# Nanobody design against a DUF1828 domain-containing protein

The target is a DUF1828 domain-containing protein from Companilactobacillus mishanensis.

Target sequence: MDEPEYLVFPFEIKDFGKIKMRLIRNKGMVTLSDEGKVQMYVKNNDISQSVISHFLEKYKVKQHGKELFVIVPENELKMAKDRLLQAILGILVN

Starting nanobody, numbered sequentially: QVQLQESGGGLVQPGGSLRLSCAASGSISSFLLMGWYRQAPGKQRELVAAIFRDGFTLYADSVKGRFTISRDNAKNTVYLQMNSLKPEDTAVYYCTAFDSDENVQYWGQGTQVTVSS

Predicted starting complex, target first:
Amino acid sequence: MDEPEYLVFPFEIKDFGKIKMRLIRNKGMVTLSDEGKVQMYVKNNDISQSVISHFLEKYKVKQHGKELFVIVPENELKMAKDRLLQAILGILVN
Amino acid sequence: QVQLQESGGGLVQPGGSLRLSCAASGSISSFLLMGWYRQAPGKQRELVAAIFRDGFTLYADSVKGRFTISRDNAKNTVYLQMNSLKPEDTAVYYCTAFDSDENVQYWGQGTQVTVSS
């Protein structure tokens, strides 16, 4: 049985829990996604969308609906992981 | 294995200042971030400040404008300058470092900061 693949980080953020990224592999590309959890937190905590946009632009993170994600070749996974984590931390802490 | 050693905690009056230091036993330039958490009795541990490898800094809303995080890579040390301290800043402050390649977070033993008149 195939289970969803996740990267789980040791950070705990008040009222958010641990940061997790869904990892999807497709033909040499990988997608890392927050599955919309950051935007849900943002809505519940009245964080400005301009704050979100700032960090997405800074760390080259894409958004579709509530989902924050990056898509990169597999050999760029380490750096993409770092970029998405930095964006998420920036949004959640700010 | 990386060891983190905090120093600089203590008792201070409201409005006062303290500077915390965190010395690492090895190079800090490879960590994705270093930072400070704090935990007051009966409360969740919370992130206070972080500095990313690229130099970008983050602060909890409750400390913005009062606390400044900085680092000296040559000395393998991270600092937290805490100004305009309030009683609600009373907590144990923990230094932390995150190695993203190994997905490992290191912690210091903590240093007590008490803000009381």
């Amino acid at each position: 049985m195939d289970e969803p693949e996740y990267l789980v980080f040791p950070f705990e953020i008040k009222d958010f829990g641990k940061i997790k990224m869904r990892l999807i592999r497709n033909k040499g590309m990988v997608t890392l996604s927050d599955e919309g959890k950051v935007q849900m937190y943002v809505k519940n905590n009245d964080i400005s969308q301009s704050v979100i946009s700032h960090f997405l632009e800074k760390y080259k993170v894409k958004q579709h609906g509530k989902e924050l994600f990056v898509i990169v070749p597999e050999n760029e996974l380490k750096m993409a992981k770092d970029r998405l984590l930095q964006a998420i931390l920036g949004i959640l802490v700010n | 294995q990386v060891q983190l050693q905090e120093s600089g905690g203590g008792l201070v009056q409201p409005g006062g200042s303290l500077r915390l230091s965190c010395a690492a036993s090895g190079s800090i330039s490879s960590f994705l971030l270093m930072g400070w958490y704090r935990q007051a009795p009966g409360k969740q541990r919370e992130l206070v400040a972080a500095i990313f490898r690229d130099g970008f800094t983050l602060y909890a809303d409750s400390v913005k404008g009062r606390f400044t995080i900085s680092r000296d890579n040559a000395k393998n040390t991270v600092y937290l300058q805490m100004n305009s301290l309030k009683p609600e800043d009373t907590a144990v402050y923990y230094c932390t470092a995150f190695d993203s390649d190994e997905n490992v977070q290191y912690w210091g033993q903590g240093t007590q900061v008490t803000v009381s008149s």

All structures and binding outcomes described here are computed rather than measured.

## Design 1: Q105L

The predicted verdict on Q105L, in CDR3, is beneficial. Glutamine and leucine both rest against target P10 and F11, so the partners stay the same. The gain probably comes from covering these nonpolar loop residues with a hydrocarbon side chain instead of a polar amide. This design becomes the parent.

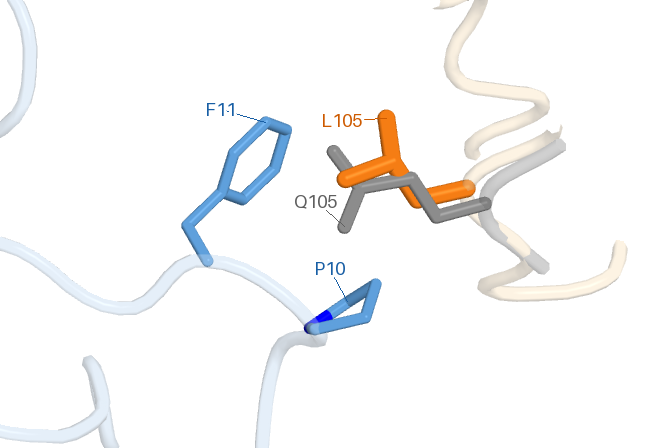
Q105L beside target P10 and F11, with the old side chain in gray, the new one in orange and target residues in blue. Throughout, dashed lines are the polar contacts of just the one model drawn; only those that persist from model to model count as bonds in the text.

## Design 2: F52N

Relative to the parent, F52N in CDR2 does essentially nothing to predicted binding. Phenylalanine lies against target Y59, Q86 and L89, whereas asparagine only hydrogen-bonds to Q86. Binder R53 also loses its salt bridge to target D82, binder D54 its hydrogen bond to target Y59, and binder L58 its contact with target G90. The bond to Q86 and a new one from binder S100 to target K81 may compensate. The parent stays.

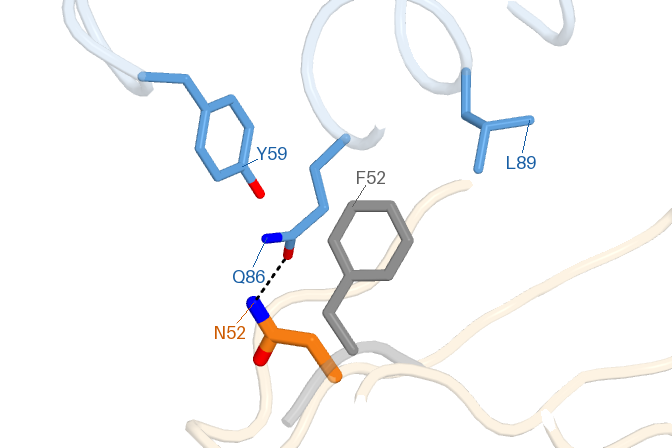
F52N with target Y59, Q86 and L89.

## Design 3: F98I

Predicted affinity after F98I, in CDR3, turns out far lower. The phenyl ring spans target P10, F11 and L85, bridging a loop and a helix, while isoleucine reaches only F11. Binder L33 and L58 also lose touch with target F11 and L89 respectively, though binder L32 picks up target L85. The shorter, branched side chain probably underfills this hydrophobic site, and F98 is retained.

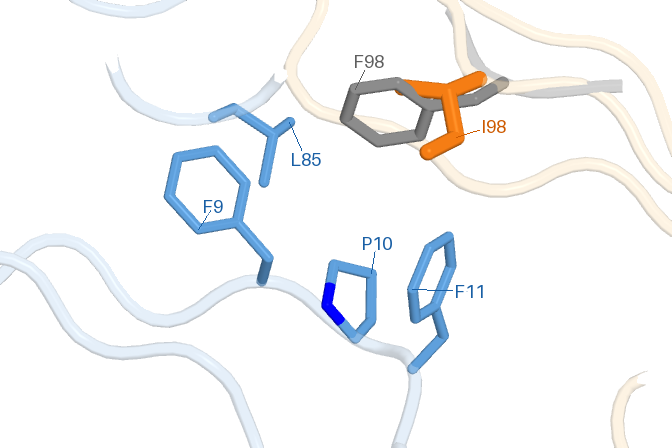
F98I with target F9, P10, F11 and L85.

## Design 4: L32K

With L32K in CDR1, the binder is predicted to fall far short of the parent. Leucine sits against target D82 and Q86, a helical turn apart. Lysine keeps only the D82 contact and forms no salt bridge there. Binder R53 loses its own bridge to D82 and binder F52 leaves target Y59, although binder F98 gains target F9. A charge may be costly to bury here, even beside an acid. The substitution is dropped.

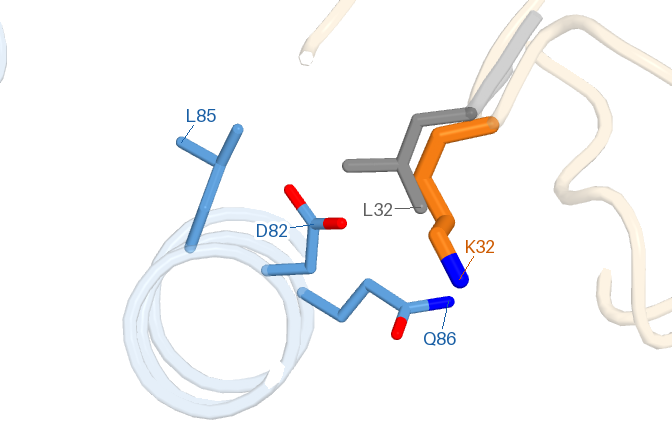
L32K with target D82, L85 and Q86.

## Design 5: E102R

The computed verdict on E102R, a charge reversal in CDR3, is inconsequential. Neither side chain holds a lasting contact with the target, which likely explains the indifference. Neighbouring binder D101 stops packing against target K78 at no evident cost. The parent is unchanged.

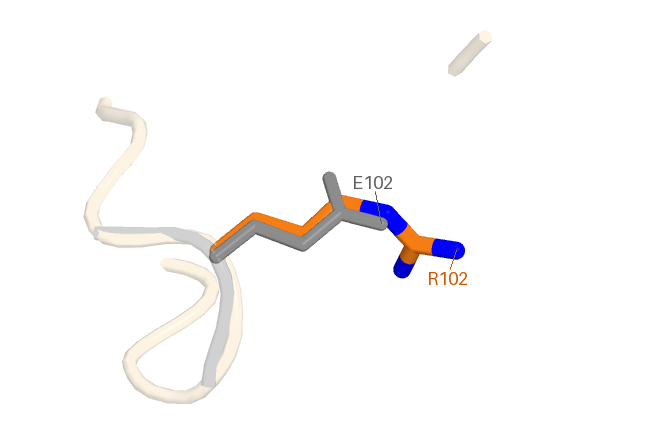
E102R, with no target residue close enough to be drawn.

## Design 6: L32Y

L32Y sharply reduces predicted binding relative to the parent. Tyrosine keeps leucine's contacts with target D82 and Q86 and adds hydrogen bonds to the D82 backbone and to Q86, which also bonds to binder D54. However, binder F52 and D54 both let go of target Y59, and binder R53 loses its salt bridge. The larger ring may unsettle the fit of CDR2 by more than the added bonds repay. L32 stays.

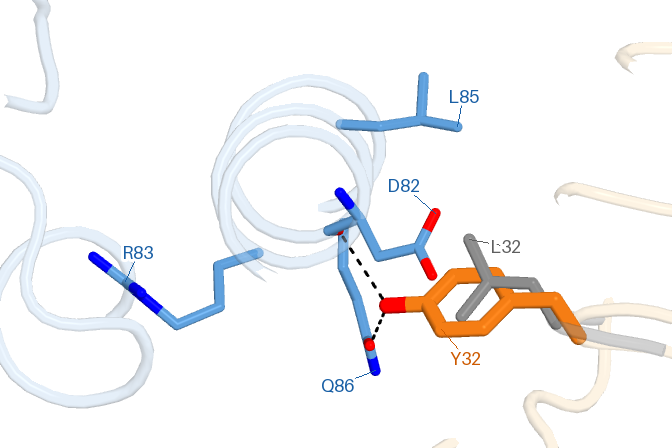
L32Y with target D82, R83, L85 and Q86.

## Design 7: S100H

Modelled affinity following S100H, in CDR3, comes out lower. Serine hydrogen-bonds to target D82 and, through its backbone, to target K81. Histidine merely leans on D82, and binder D101 no longer packs against target K78. A small polar residue seems to let the loop approach the helix closely enough to bond, so serine is kept.

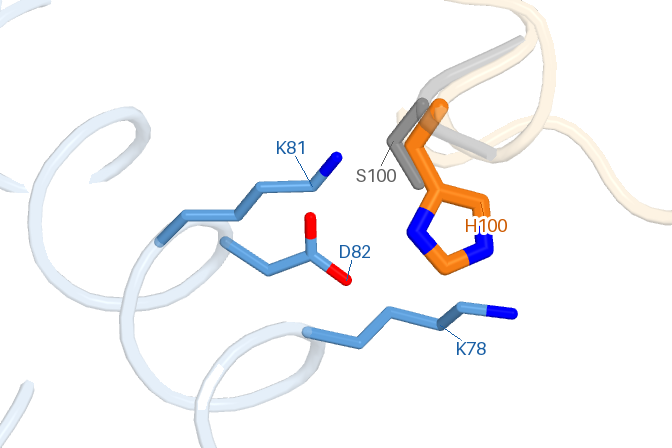
S100H with target K78, K81 and D82.

## Design 8: D54W

With D54W in CDR2, the binder is expected to underperform the parent by a wide margin. Aspartate hydrogen-bonds to target Y59, while tryptophan finds no stable partner. Binder F52 also loses target Y59, and binder R53 its bridge to target D82. F52N gives up the same contacts without penalty, so they do not explain the drop alone; accommodating a bulky indole may be the further cost. The parent stands.

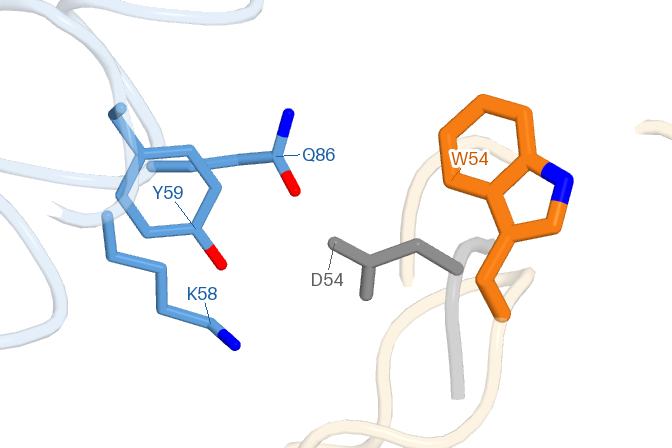
D54W with target K58, Y59 and Q86.

## Design 9: D101Q

The prediction for D101Q, in CDR3, is detrimental. In the parent, aspartate lies against target K78 and forms a salt bridge with it. Neutral glutamine leaves K78 and only grazes target K81. Losing the hold on that lysine with little in exchange is the likely cause, and the substitution is not kept.

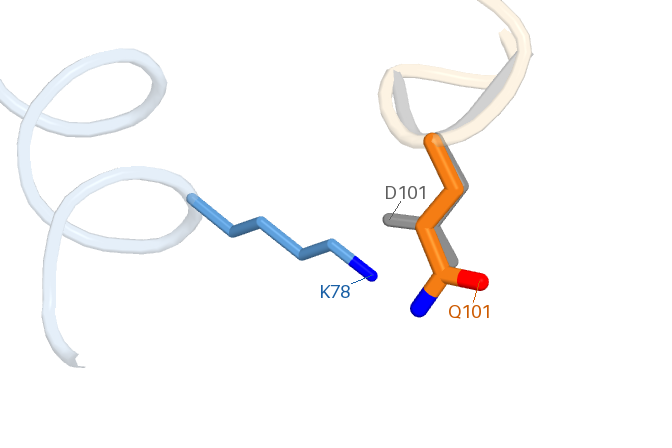
D101Q with target K78.

## Design 10: Y59F

Y59F, in the binder's CDR2, leaves predicted binding essentially where it is. With or without its hydroxyl, the ring only brushes target V93 and N94, suggesting a peripheral role. Binder F52 loses contact with the target's own Y59, with no apparent consequence. The parent stays.

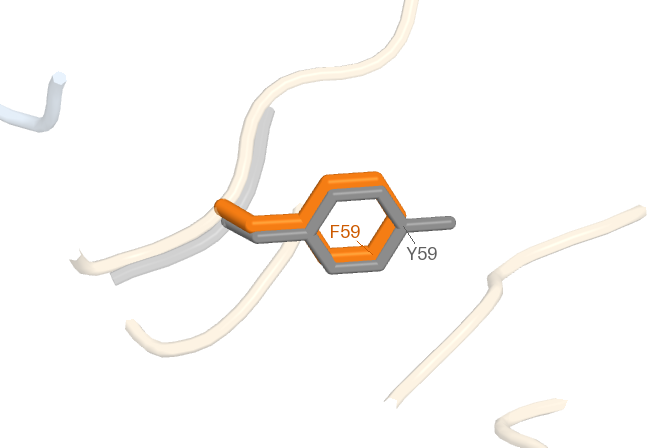
Binder Y59F, with no target residue near enough to be drawn.

## Design 11: F56V

Computed affinity after F56V, in CDR2, turns out higher. Phenylalanine contacts the helical target residues F55 and K58, while valine keeps only K58 and gains nothing new. The contacts do not explain the improvement, though a compact side chain may sit more easily against this helix. This design, carrying Q105L/F56V, becomes the parent.

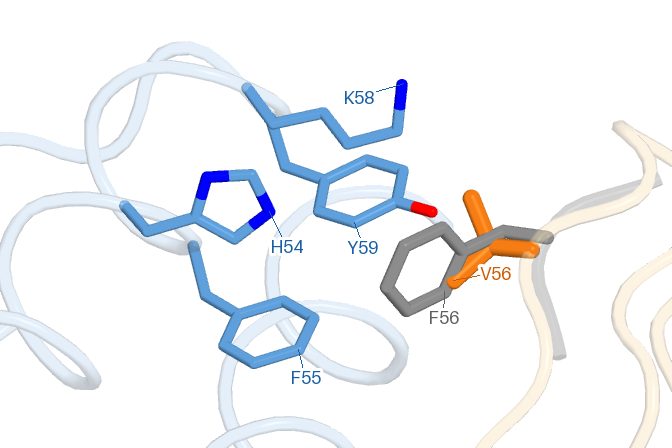
F56V with target H54, F55, K58 and Y59.

## Design 12: F98Y

With F98Y in place, the binder is predicted to match the parent. Tyrosine preserves the ring's contacts with target P10, F11 and L85, and binder K64 newly packs against target N94. Set beside F98I, this suggests that the site needs the reach of an aromatic ring and tolerates a hydroxyl without rewarding it. F98 remains.

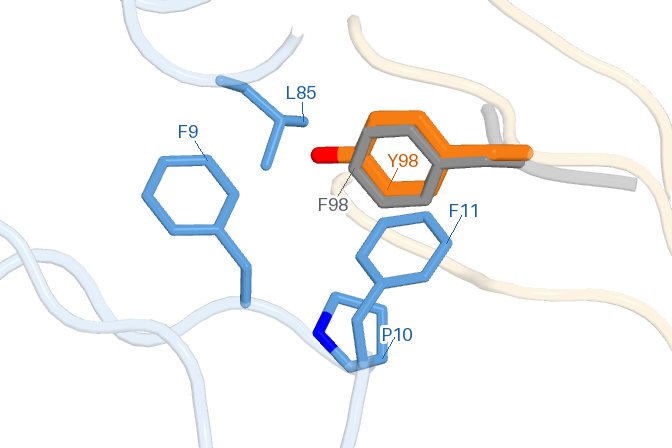
F98Y with target F9, P10, F11 and L85.

## Design 13: L33K

The modelled verdict on L33K, in CDR1, is strongly detrimental. Leucine rests on target F11, whereas lysine loses that contact and only skims target L89. The substitution probably both removes useful packing and puts a charge among hydrophobic side chains that cannot satisfy it. It is discarded.

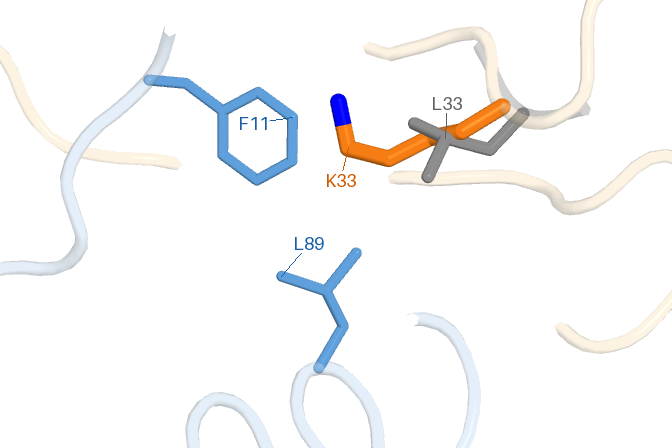
L33K with target F11 and L89.

## Design 14: V56I

Against the parent, V56I makes essentially no difference to computed binding. Both beta-branched side chains lie against target K58, and the extra carbon finds no new partner. Either compact aliphatic residue appears to suit this CDR2 position, and valine is carried forward.

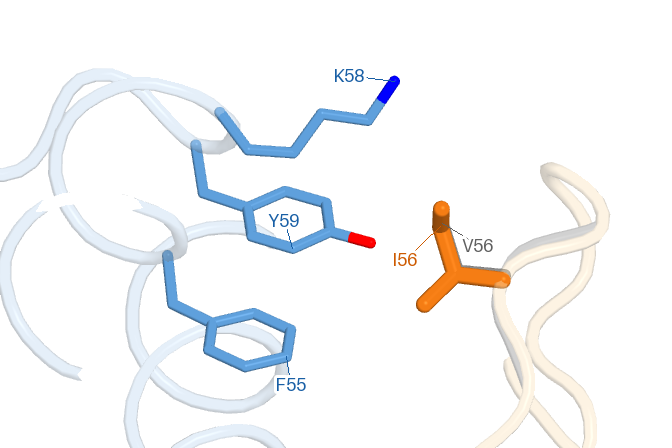
V56I with target F55, K58 and Y59.

## Design 15: L32D

Predicted affinity following L32D is far lower. Leucine's packing against target D82 and Q86 gives way to a carboxylate close to D82, which likely repels it. Binder S100 loses its hydrogen bond to target D82, and binder F52 and D54 lose target Y59, while binder F98 gains target F9. Taken with L32K and L32Y, this points to a need for a medium-sized nonpolar side chain. Leucine is retained.

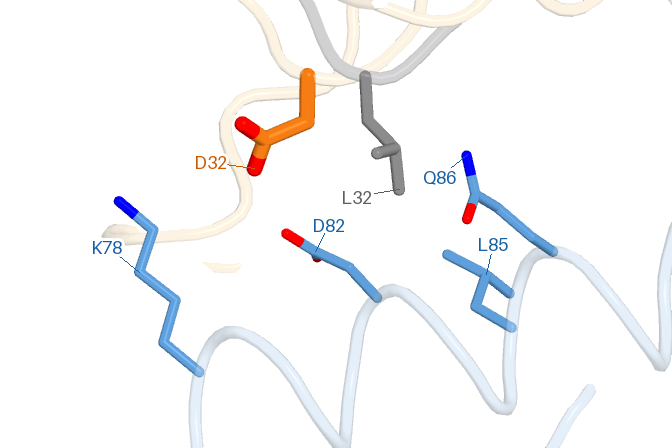
L32D with target K78, D82, L85 and Q86.

## Design 16: D101Y

Carrying D101Y, the binder is expected to perform on a par with the parent. Tyrosine trades the salt bridge with target K78 for packing against the same lysine, and binder K64 gains packing against target N94. Since glutamine loses K78 and fares worse, engaging this lysine may matter more than doing so by charge. The parent keeps D101.

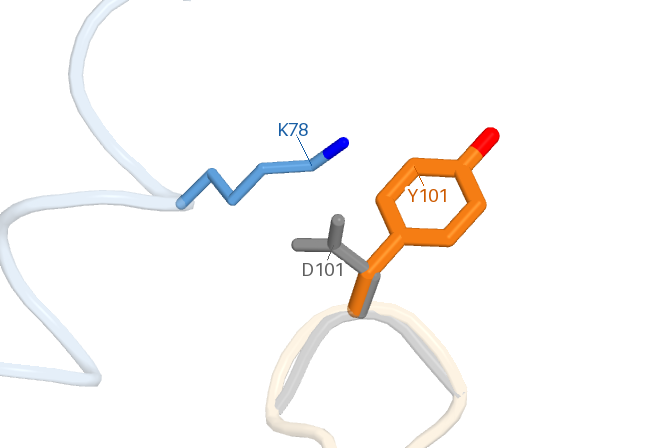
D101Y with target K78.

## Design 17: V104F

The predicted effect of V104F, in CDR3, is inconsequential. Valine makes only glancing contact with target P10, and the larger ring does no more, so the added hydrophobic surface probably goes unused. Binder S100 gains a hydrogen bond to target K81 without evident benefit. The substitution is not adopted.

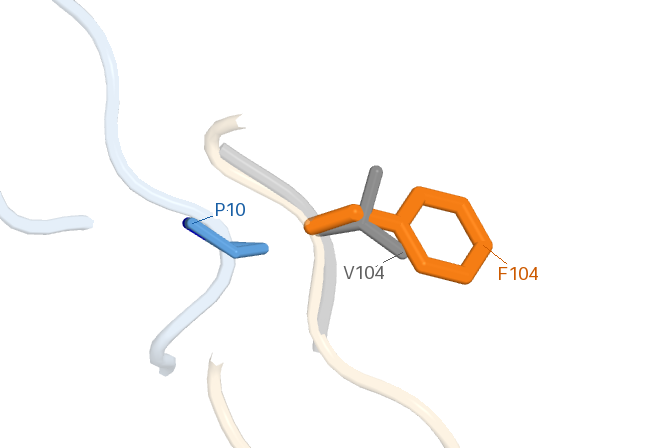
V104F with target P10.

## Design 18: Y59S

Y59S in the binder does essentially nothing to modelled binding. Serine, like tyrosine, sits at the very edge of contact with target V93 and N94. Removing the ring matters as little as removing the hydroxyl, which suggests that this CDR2 side chain contributes little. The parent stays.

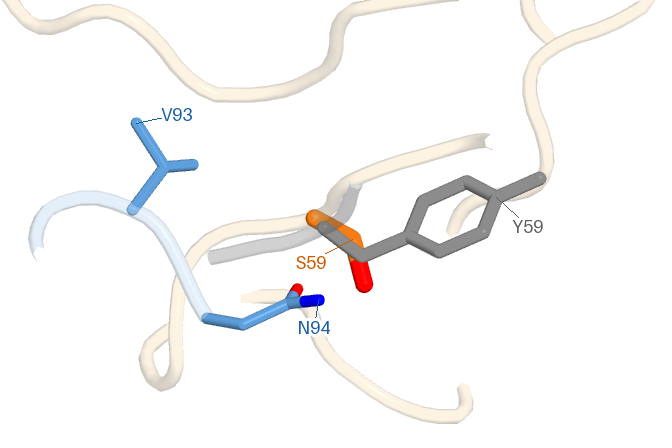
Binder Y59S with target V93 and N94.

## Final design: Q105L/F56V

The best design carries Q105L/F56V. It is predicted to bind far better than the starting nanobody, and its interface is modelled with confidence.

Final sequence: QVQLQESGGGLVQPGGSLRLSCAASGSISSFLLMGWYRQAPGKQRELVAAIFRDGVTLYADSVKGRFTISRDNAKNTVYLQMNSLKPEDTAVYYCTAFDSDENVLYWGQGTQVTVSS

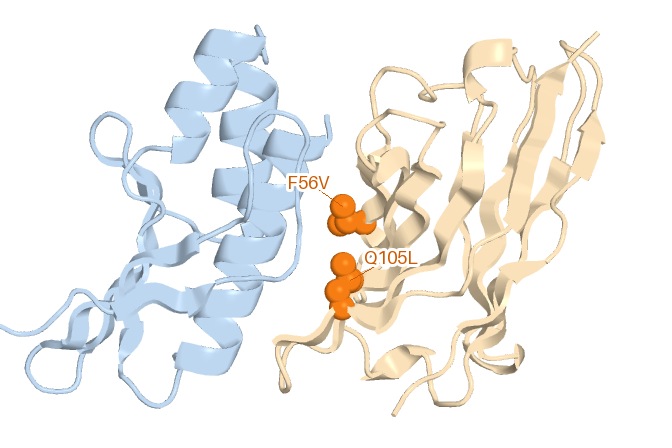
The whole final complex, with the target in pale blue, the binder in pale orange and the Q105L/F56V side chains as orange spheres.

## What the predictions favor against this target

The predictions favor hydrophobic cover for the target loop at P10 and F11 and for nearby target L85. The binder supplies it with an aromatic ring at 98, either phenylalanine or tyrosine, and leucines at 33 and 105. Isoleucine at 98 and lysine at 33 both carry large predicted penalties.

Along the target helix from K78 to Q86, the favored binder residues are leucine at 32, a small hydrogen-bonding serine at 100, and a residue at 101 that engages target K78, as aspartate and tyrosine do. Position 32 is especially demanding, with lysine, aspartate and tyrosine all strongly disfavored. Histidine at 100 and glutamine at 101 are also best avoided.

In CDR2, the predictions prefer valine or isoleucine at 56 against target K58, and strongly prefer aspartate over tryptophan at 54 beside target Y59. Binder position 52 accepts either phenylalanine's packing or asparagine's hydrogen bond. Binder L58, against target F55, L89, G90 and V93, and binder N103, bonded to the backbone of target V8, also belong to the final interface, but alternatives there are untested. The substitutions tried at binder positions 59, 102 and 104, which make little or no contact, leave predicted binding about the same.